The target is the ribonuclease P protein component from Bacteroidota, or possibly one domain of it.

Target sequence: MNSQHLPKNMRVRGLKAVHTLFDLGESFFIHPFRVVYVYRGGESLQPVRLLVSVSRRNFRRAVDRNVLKRRIKEGWRKNIGPETEKLKNMDVGLIYVSKKIEQYSSIEDKIIQIIERLNHLNEGSQ

Starting minibinder: DEEDDEEDRLSEAEYRAMHNLFAAIREIAERKTGDPVVVQEYMDAGFDYASEFFSRRQMRRLKAEL

Predicted structure:
Amino acid sequence: MNSQHLPKNMRVRGLKAVHTLFDLGESFFIHPFRVVYVYRGGESLQPVRLLVSVSRRNFRRAVDRNVLKRRIKEGWRKNIGPETEKLKNMDVGLIYVSKKIEQYSSIEDKIIQIIERLNHLNEGSQ
Amino acid sequence: DEEDDEEDRLSEAEYRAMHNLFAAIREIAERKTGDPVVVQEYMDAGFDYASEFFSRRQMRRLKAEL
């Protein structure tokens, strides 16, 4: 079976990284996502890392959560590329807060908007 | 006798470290936002992350202790 998930170096992993994301991260909301982000810094450019969350409170069935996580990760992967160089060294959390299983096209449209906003936030650092 | 603990996937020390992370996340969200809806969103995210490591029994214990 072919995996459609992000490479390990593009995922937020470990208790320290998760803690830092929530502790130091800033947030904004673009329905259906609460977006949390933090710039890690560093001298070498590393790929943006993603944490995807789908609430167990809103979706008790694992199959529903896995469908949503797969759609979110695919939408992210397809839209992260050379034009998103400004997201390097950033950790991003996408917290899905809708109680509906949104269609892929809707999820992807919002992920594109999120990426554009994150790009503009980084531009202000000049 | 069969052990109910076969469902536990992490050591007690690892469980405790994760528990402490969640207590910190609650305090962070309360401090930064003061909005109970956002606090719940952050806590839900923490529980989702933890569910990759903990059994159902450990998840119930975690929810009861928080």
């Amino acid at each position: 079976m072919n995996s459609q998930h992000l490479p390990k170096n593009m995922r937020v992993r470990g208790l320290k990284a998760v803690h830092t994301l929530f502790d130091l991260g800033e947030s904004f909301f673009i329905h259906p996502f609460r977006v949390v982000y933090v710039y890690r810094g560093g001298e070498s450019l590393q790929p943006v890392r993603l944490l995807v969350s789908v609430s167990r409170r809103n979706f008790r069935r694992a199959v529903d959560r896995n469908v949503l996580k797969r759609r979110i990760k695919e939408g992210w992967r397809k839209n992260i590329g050379p034009e998103t160089e400004k997201l390097k060294n950033m950790d991003v959390g996408l917290i899905y807060v809708s109680k509906k299983i949104e269609q892929y096209s809707s999820i992807e449209d919002k992920i594109i908007q999120i990426i554009e906003r994150l790009n503009h936030l980084n531009e202000g650092s000049q | 006798d069969e052990e109910d603990d076969e469902e536990d996937r992490l050591s007690e020390a690892e469980y405790r470290a994760m528990h402490n992370l969640f207590a910190a996340i609650r305090e962070i969200a309360e401090r930064k936002t003061g909005d109970p809806v956002v606090v719940q969103e952050y806590m839900d995210a923490g529980f989702d992350y933890a569910s990759e490591f903990f059994s159902r029994r450990q998840m119930r214990r975690l929810k009861a202790e928080l």

All structures and outcomes here were computed, not measured, so read every effect on binding as a prediction.

## Candidate 1: D44L and F47L

Both edits put leucine into the binder's second helix. D44 had hydrogen-bonded to target S55 and formed a salt bridge with target R57, while F47 had only grazed target R56. The candidate came out behind in the prediction, so the starting design remained the reference, meaning the best design so far.

L44 still lay against both partners, but a hydrocarbon side chain could make neither polar bond, a likely cost. L47 found no lasting contact, and binder K32, Q40 and S51 also lost interactions.

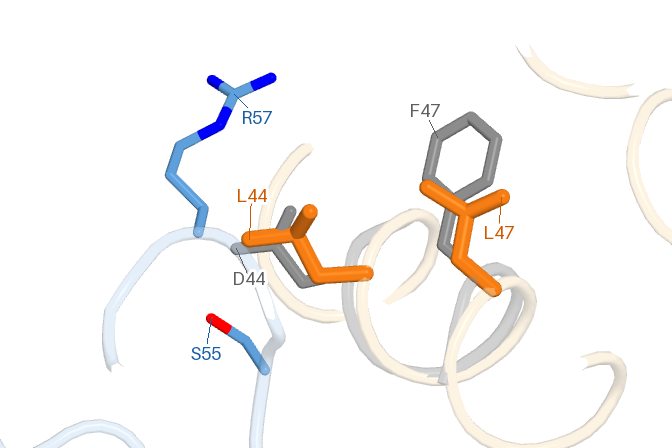
D44L and F47L with target S55 and R57; old side chains are gray, new ones orange and target residues blue. The close-ups each come from a single predicted structure, whose polar contacts are dashed; the text goes by what most predictions agree on, which may be fewer bonds.

## Candidate 2: E41Q

Binder E41, in helix 2, had paired with the charge of target R34 and rested against target V97. The edit was predicted to be tolerated, but was not kept. Q41 hydrogen-bonded to the same arginine and retained the valine contact, suggesting that a neutral polar group could serve here.

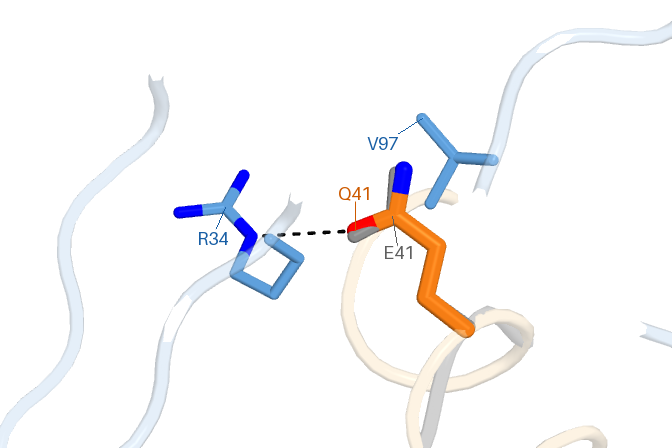
E41Q beside target R34 and V97.

## Candidate 3: E41R and D48S

Two acids in helix 2 were replaced: E41, the partner of target R34, and D48, which had formed a salt bridge with target K69 and a hydrogen bond to the backbone of target V54. Predicted affinity was far lower, and the binder could not be placed reliably. Arginine facing arginine may have been repulsive, and serine lacked the charge to pair with lysine, but either edit could have been responsible.

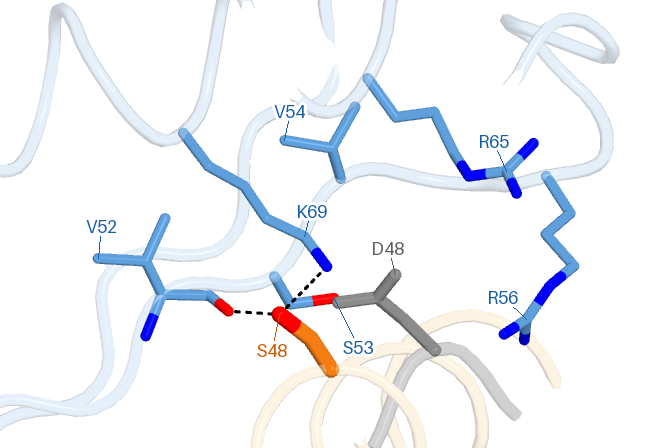
D48S among target V52, S53, V54, R56, R65 and K69.

## Candidate 4: I25L and F47W

I25, in binder helix 1, had leaned on target F22, and binder F47 had brushed target R56. This candidate scored level with the reference and was set aside. L25 kept the aromatic contact, as might be expected of a similar hydrophobic residue, and W47 stayed peripheral. Binder D48 lost its backbone hydrogen bond to target V54 without an evident net penalty.

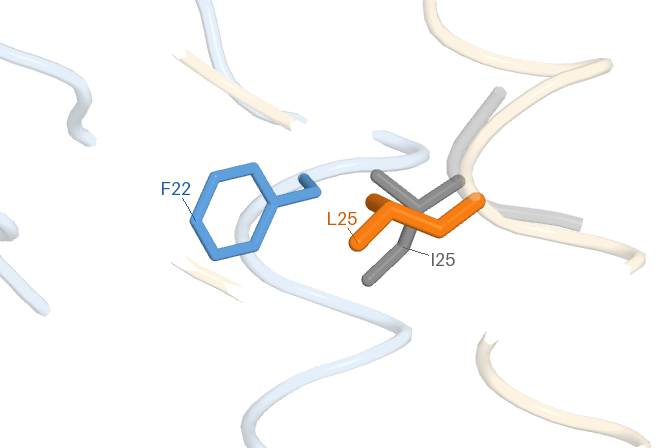
I25L next to target F22.

## Candidate 5: K32G and A45L

K32, in helix 1, had hydrogen-bonded to the target backbone at F22, D23 and G25. A45, in helix 2, had nestled against target F22 and I95. The pair was far inferior by the score and yielded no trustworthy pose. Glycine removed the bonding side chain and tends to destabilize helices, while leucine may have overfilled the alanine's space; the two effects could not be separated.

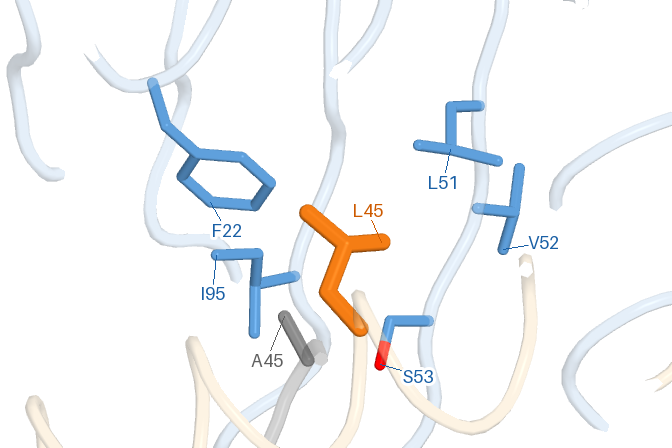
A45L with target F22, L51, V52, S53 and I95.

## Candidate 6: E41Y and E52I

These two glutamates of binder helix 2 had formed salt bridges, E41 with target R34 and E52 with target K69. The candidate fell far behind in the prediction, and its placement was uncertain. Removing two acids that faced a basic surface was one plausible cause, and the bulk of tyrosine another.

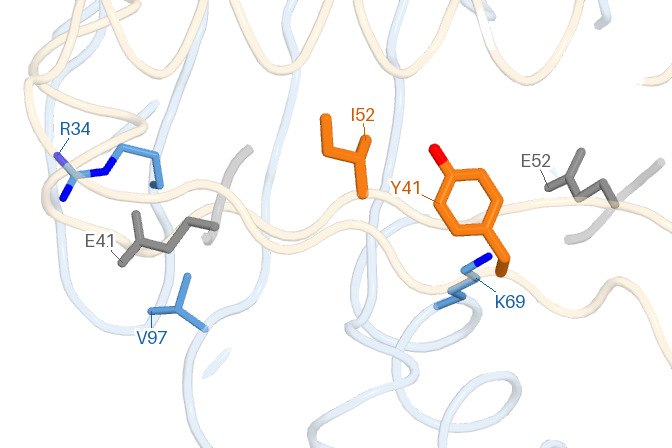
E41Y and E52I laid onto the reference pose, with target R34, K69 and V97.

## Candidate 7: A17R and K63E

A17, in helix 1, had scarcely reached target L15, and K63, in helix 3, had no regular partner. Together the edits were predicted to be advantageous, and this candidate became the reference.

The longer R17 lay against target L15, and E63 just reached target R56, although binder E52 lost its salt bridge to target K69. Added packing or a better charge match may have helped, but neither edit was tested alone.

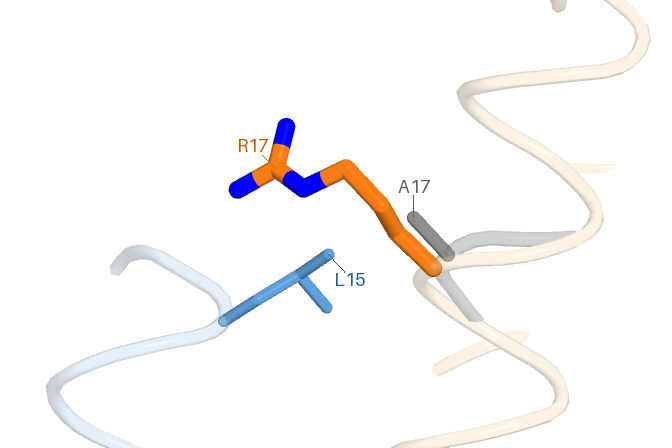
A17R beside target L15.

## Candidate 8: Y42F and D48I

In helix 2, Y42 had rested on target F22 and V36, while D48 had engaged target V54 and K69. Predicted affinity dropped sharply, and no dependable pose emerged. Phenylalanine removed only a hydroxyl, whereas isoleucine replaced a charge with a branched hydrocarbon, making D48I the likelier cause on chemical grounds.

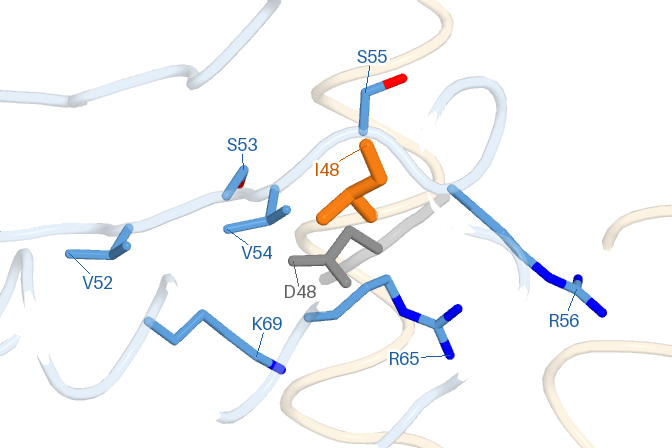
D48I with nearby target residues, including V54, R65 and K69.

## Candidate 9: L21A and D44N

L21, in helix 1, had contacted target H19, and binder D44 had bonded to target S55 and R57. The prediction hardly moved, and the reference stood.

A21 touched target L15 instead, and N44 kept the serine hydrogen bond but lost the salt bridge. Binder F22 and I28 gained contacts with target L15 and H19, respectively. Set against candidate 1, this hinted that hydrogen bonding mattered more than charge at position 44.

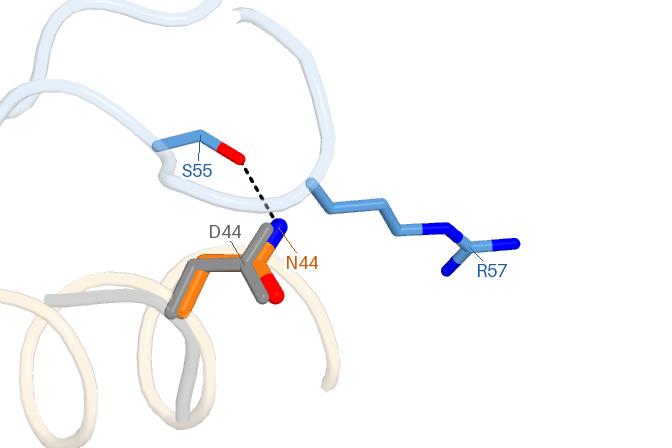
D44N with target S55 and R57.

## Candidate 10: E41Q and F54M

Binder E41 had contacted target R34 and V97, whereas binder F54 sat in a loop with no sustained target contact. The candidate was superior by the score, and both edits were carried forward.

Q41 again traded the salt bridge for a hydrogen bond, and M54 remained unengaged. Because E41Q alone had been neutral on an earlier reference, F54M or the combination may have mattered, but the contacts did not explain the gain.

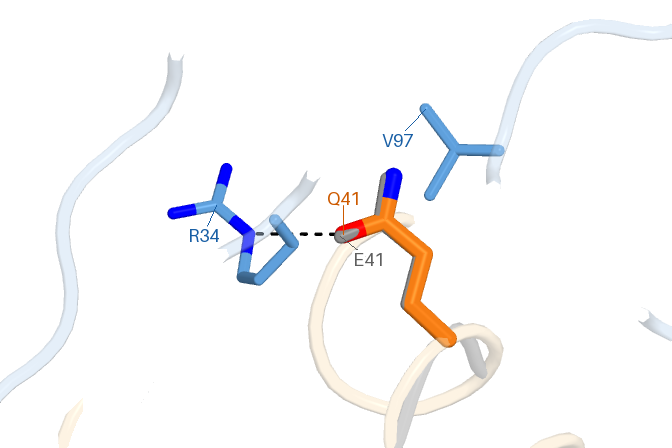
E41Q with target R34 and V97.

## Candidate 11: I25E and D48L

Binder I25 had sat against target F22, and binder D48 had paired with target K69. The edits were predicted to be severely damaging, leaving no credible binding pose. Both may have been mismatches: one set a charge against a hydrophobic ring, and the other offered a hydrocarbon to a lysine.

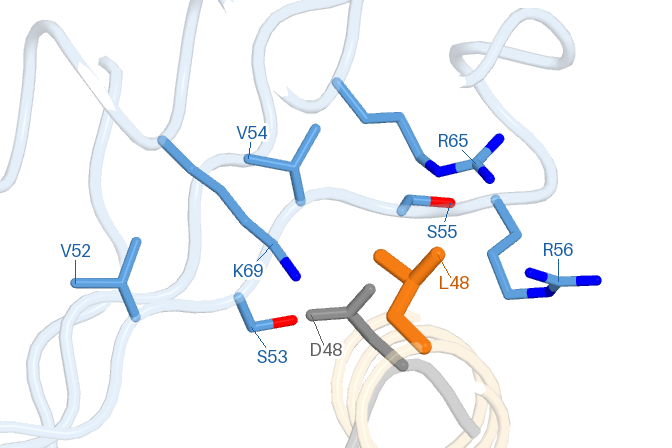
D48L laid onto the reference pose, with target residues including V54, R65 and K69.

## Candidate 12: A45S

The methyl group of binder A45 had fitted against target F22 and I95. With serine there, predicted affinity was essentially unchanged, and the edit was not adopted.

S45 kept both contacts and hydrogen-bonded to target S53, which binder D48 now touched too. Binder V38 and Y42 lost contact with target R34, so gains and losses may have cancelled.

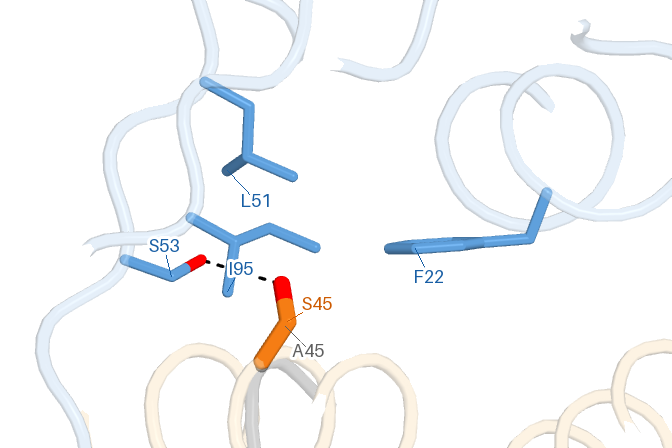
A45S among target F22, L51, S53 and I95.

## Candidate 13: D48Y and Y49V

Binder D48 had held its salt bridge to target K69. Its neighbor Y49 had covered target V18 and L51 and hydrogen-bonded to the backbone of target G14. The candidate was inferior by the score.

Y48 touched target S53 and hydrogen-bonded to the lysine. V49 kept the hydrophobic contacts without the backbone bond. Binder F53 reached target L15, but binder K32 lost its bond to target F22. The lost polar interactions probably outweighed the additions.

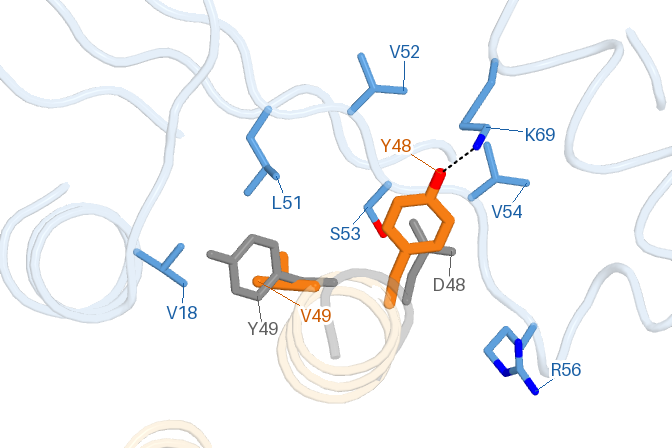
D48Y and Y49V with target residues including V18, L51, S53 and K69.

## Candidate 14: D35S and Y42F

D35, in a binder loop, had no stable target contact, while binder Y42 had lain against target F22, R34 and V36. The edits were predicted to be tolerated, and the reference stayed. F42 retained those contacts and added target I95, so the hydroxyl appeared dispensable. This strengthened the suspicion that D48I had caused the drop in candidate 8.

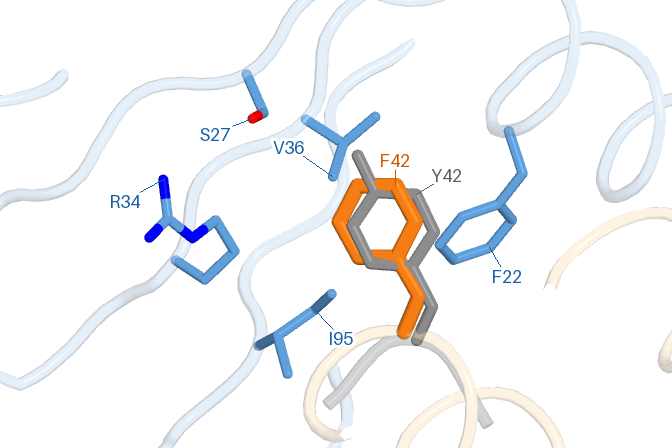
Y42F with target F22, S27, R34, V36 and I95.

## Candidate 15: I28L and D48F

I28, in helix 1, had touched target D23, and binder D48 had balanced the charge of target K69. This candidate came out behind in the prediction. L28 preserved its contact, and F48 spread across target V52, S53, V54, R65 and K69. Broader packing apparently did not make up for the salt bridge, though I28L could have contributed.

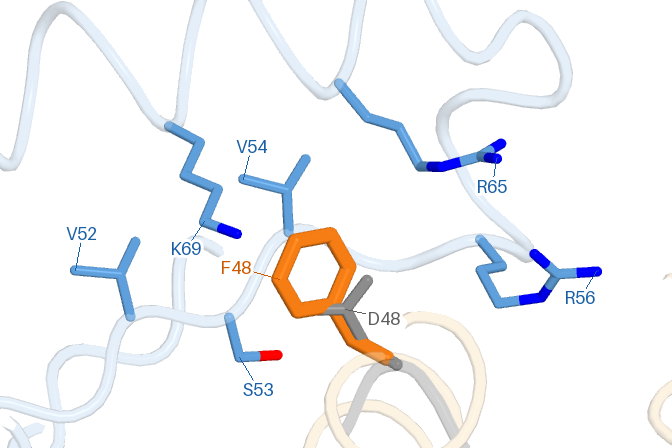
D48F among target V52, S53, V54, R56, R65 and K69.

## Candidate 16: R17I and D48Y

In the reference, binder R17 had only skimmed target L15, while binder D48 had paired with target K69. Predicted affinity was lower after the edits. I17 remained marginal, and Y48 lay along target V52, S53, V54 and R65 without bonding to the lysine. As with the other replacements of D48, the missing carboxylate was a likely cause.

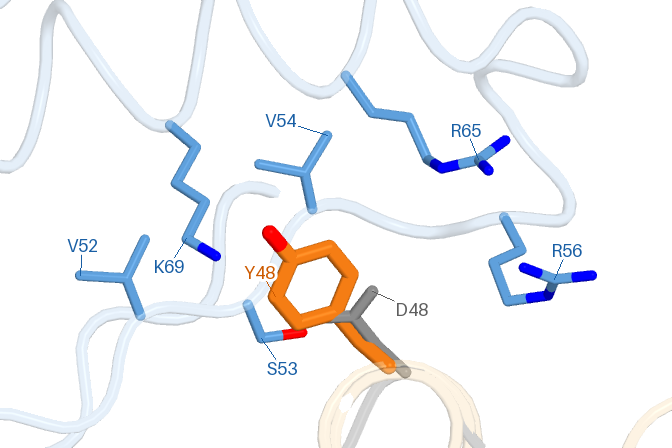
D48Y with target V52, S53, V54, R56, R65 and K69.

## Candidate 17: F22V

The binder's own F22, in helix 1, had made no persistent contact with the target. With valine in its place, the candidate came out far ahead in the prediction and became the reference.

V22 had no regular partner either, but binder R17 settled against target L15 and binder I28 reached target H19. The smaller side chain may have let helix 1 seat more favorably, an indirect effect that the contacts could only suggest.

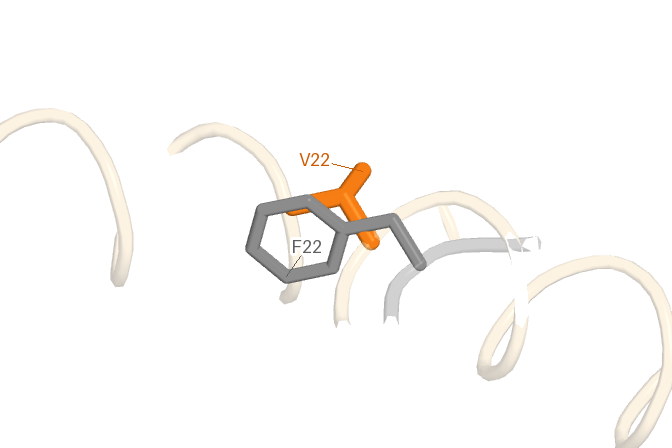
F22V in the binder, with no target residue close enough to draw.

## The resulting design

The best design overall was candidate 17, which carried A17R, F22V, E41Q, F54M and K63E. Its predicted affinity was far higher than that of the starting design, and its interface was modeled with confidence. In that model, binder E63 formed a salt bridge with target R56, and binder E52 again paired with target K69.

Final sequence: DEEDDEEDRLSEAEYRRMHNLVAAIREIAERKTGDPVVVQQYMDAGFDYASEFMSRRQMRRLEAEL

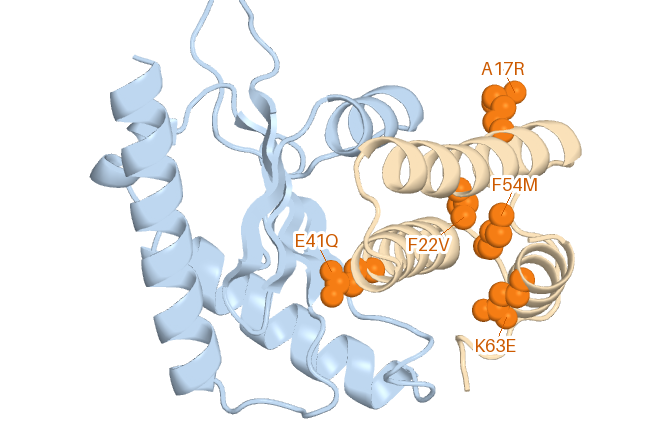
The whole final complex, with the target pale blue, the binder pale orange and side chains that differ from the start as orange spheres.

## What this target wants from a binder

The predictions favored hydrophobic packing bordered by polar bonds. Binder I25, Y42 and A45 gathered around target F22, while M18, L21 and Y49 covered target L15, V18 and L51. Position 25 accepted leucine, 42 accepted phenylalanine and 45 accepted serine, suggesting a need for aliphatic, aromatic and small side chains, respectively. Tyrosine at 49 also supplied a bond to the target backbone.

Around that patch, the favored design set binder R31 and K32 against target D23 and the nearby backbone, and acids at 44, 48, 52 and 63 against target R57, K69 and R56. Neutral amides sufficed at binder positions 41 and 44. Aspartate at 48 looked especially worth keeping: every candidate lacking it fell behind, although each carried a second edit. Away from direct contact, valine was strongly preferred to phenylalanine at binder position 22.

On the evidence of paired edits, the predictions argued against replacing binder D48, and against a charge at 25, glycine at 32, arginine or tyrosine at 41, bulk at 45, and hydrocarbon side chains at 44 or 52.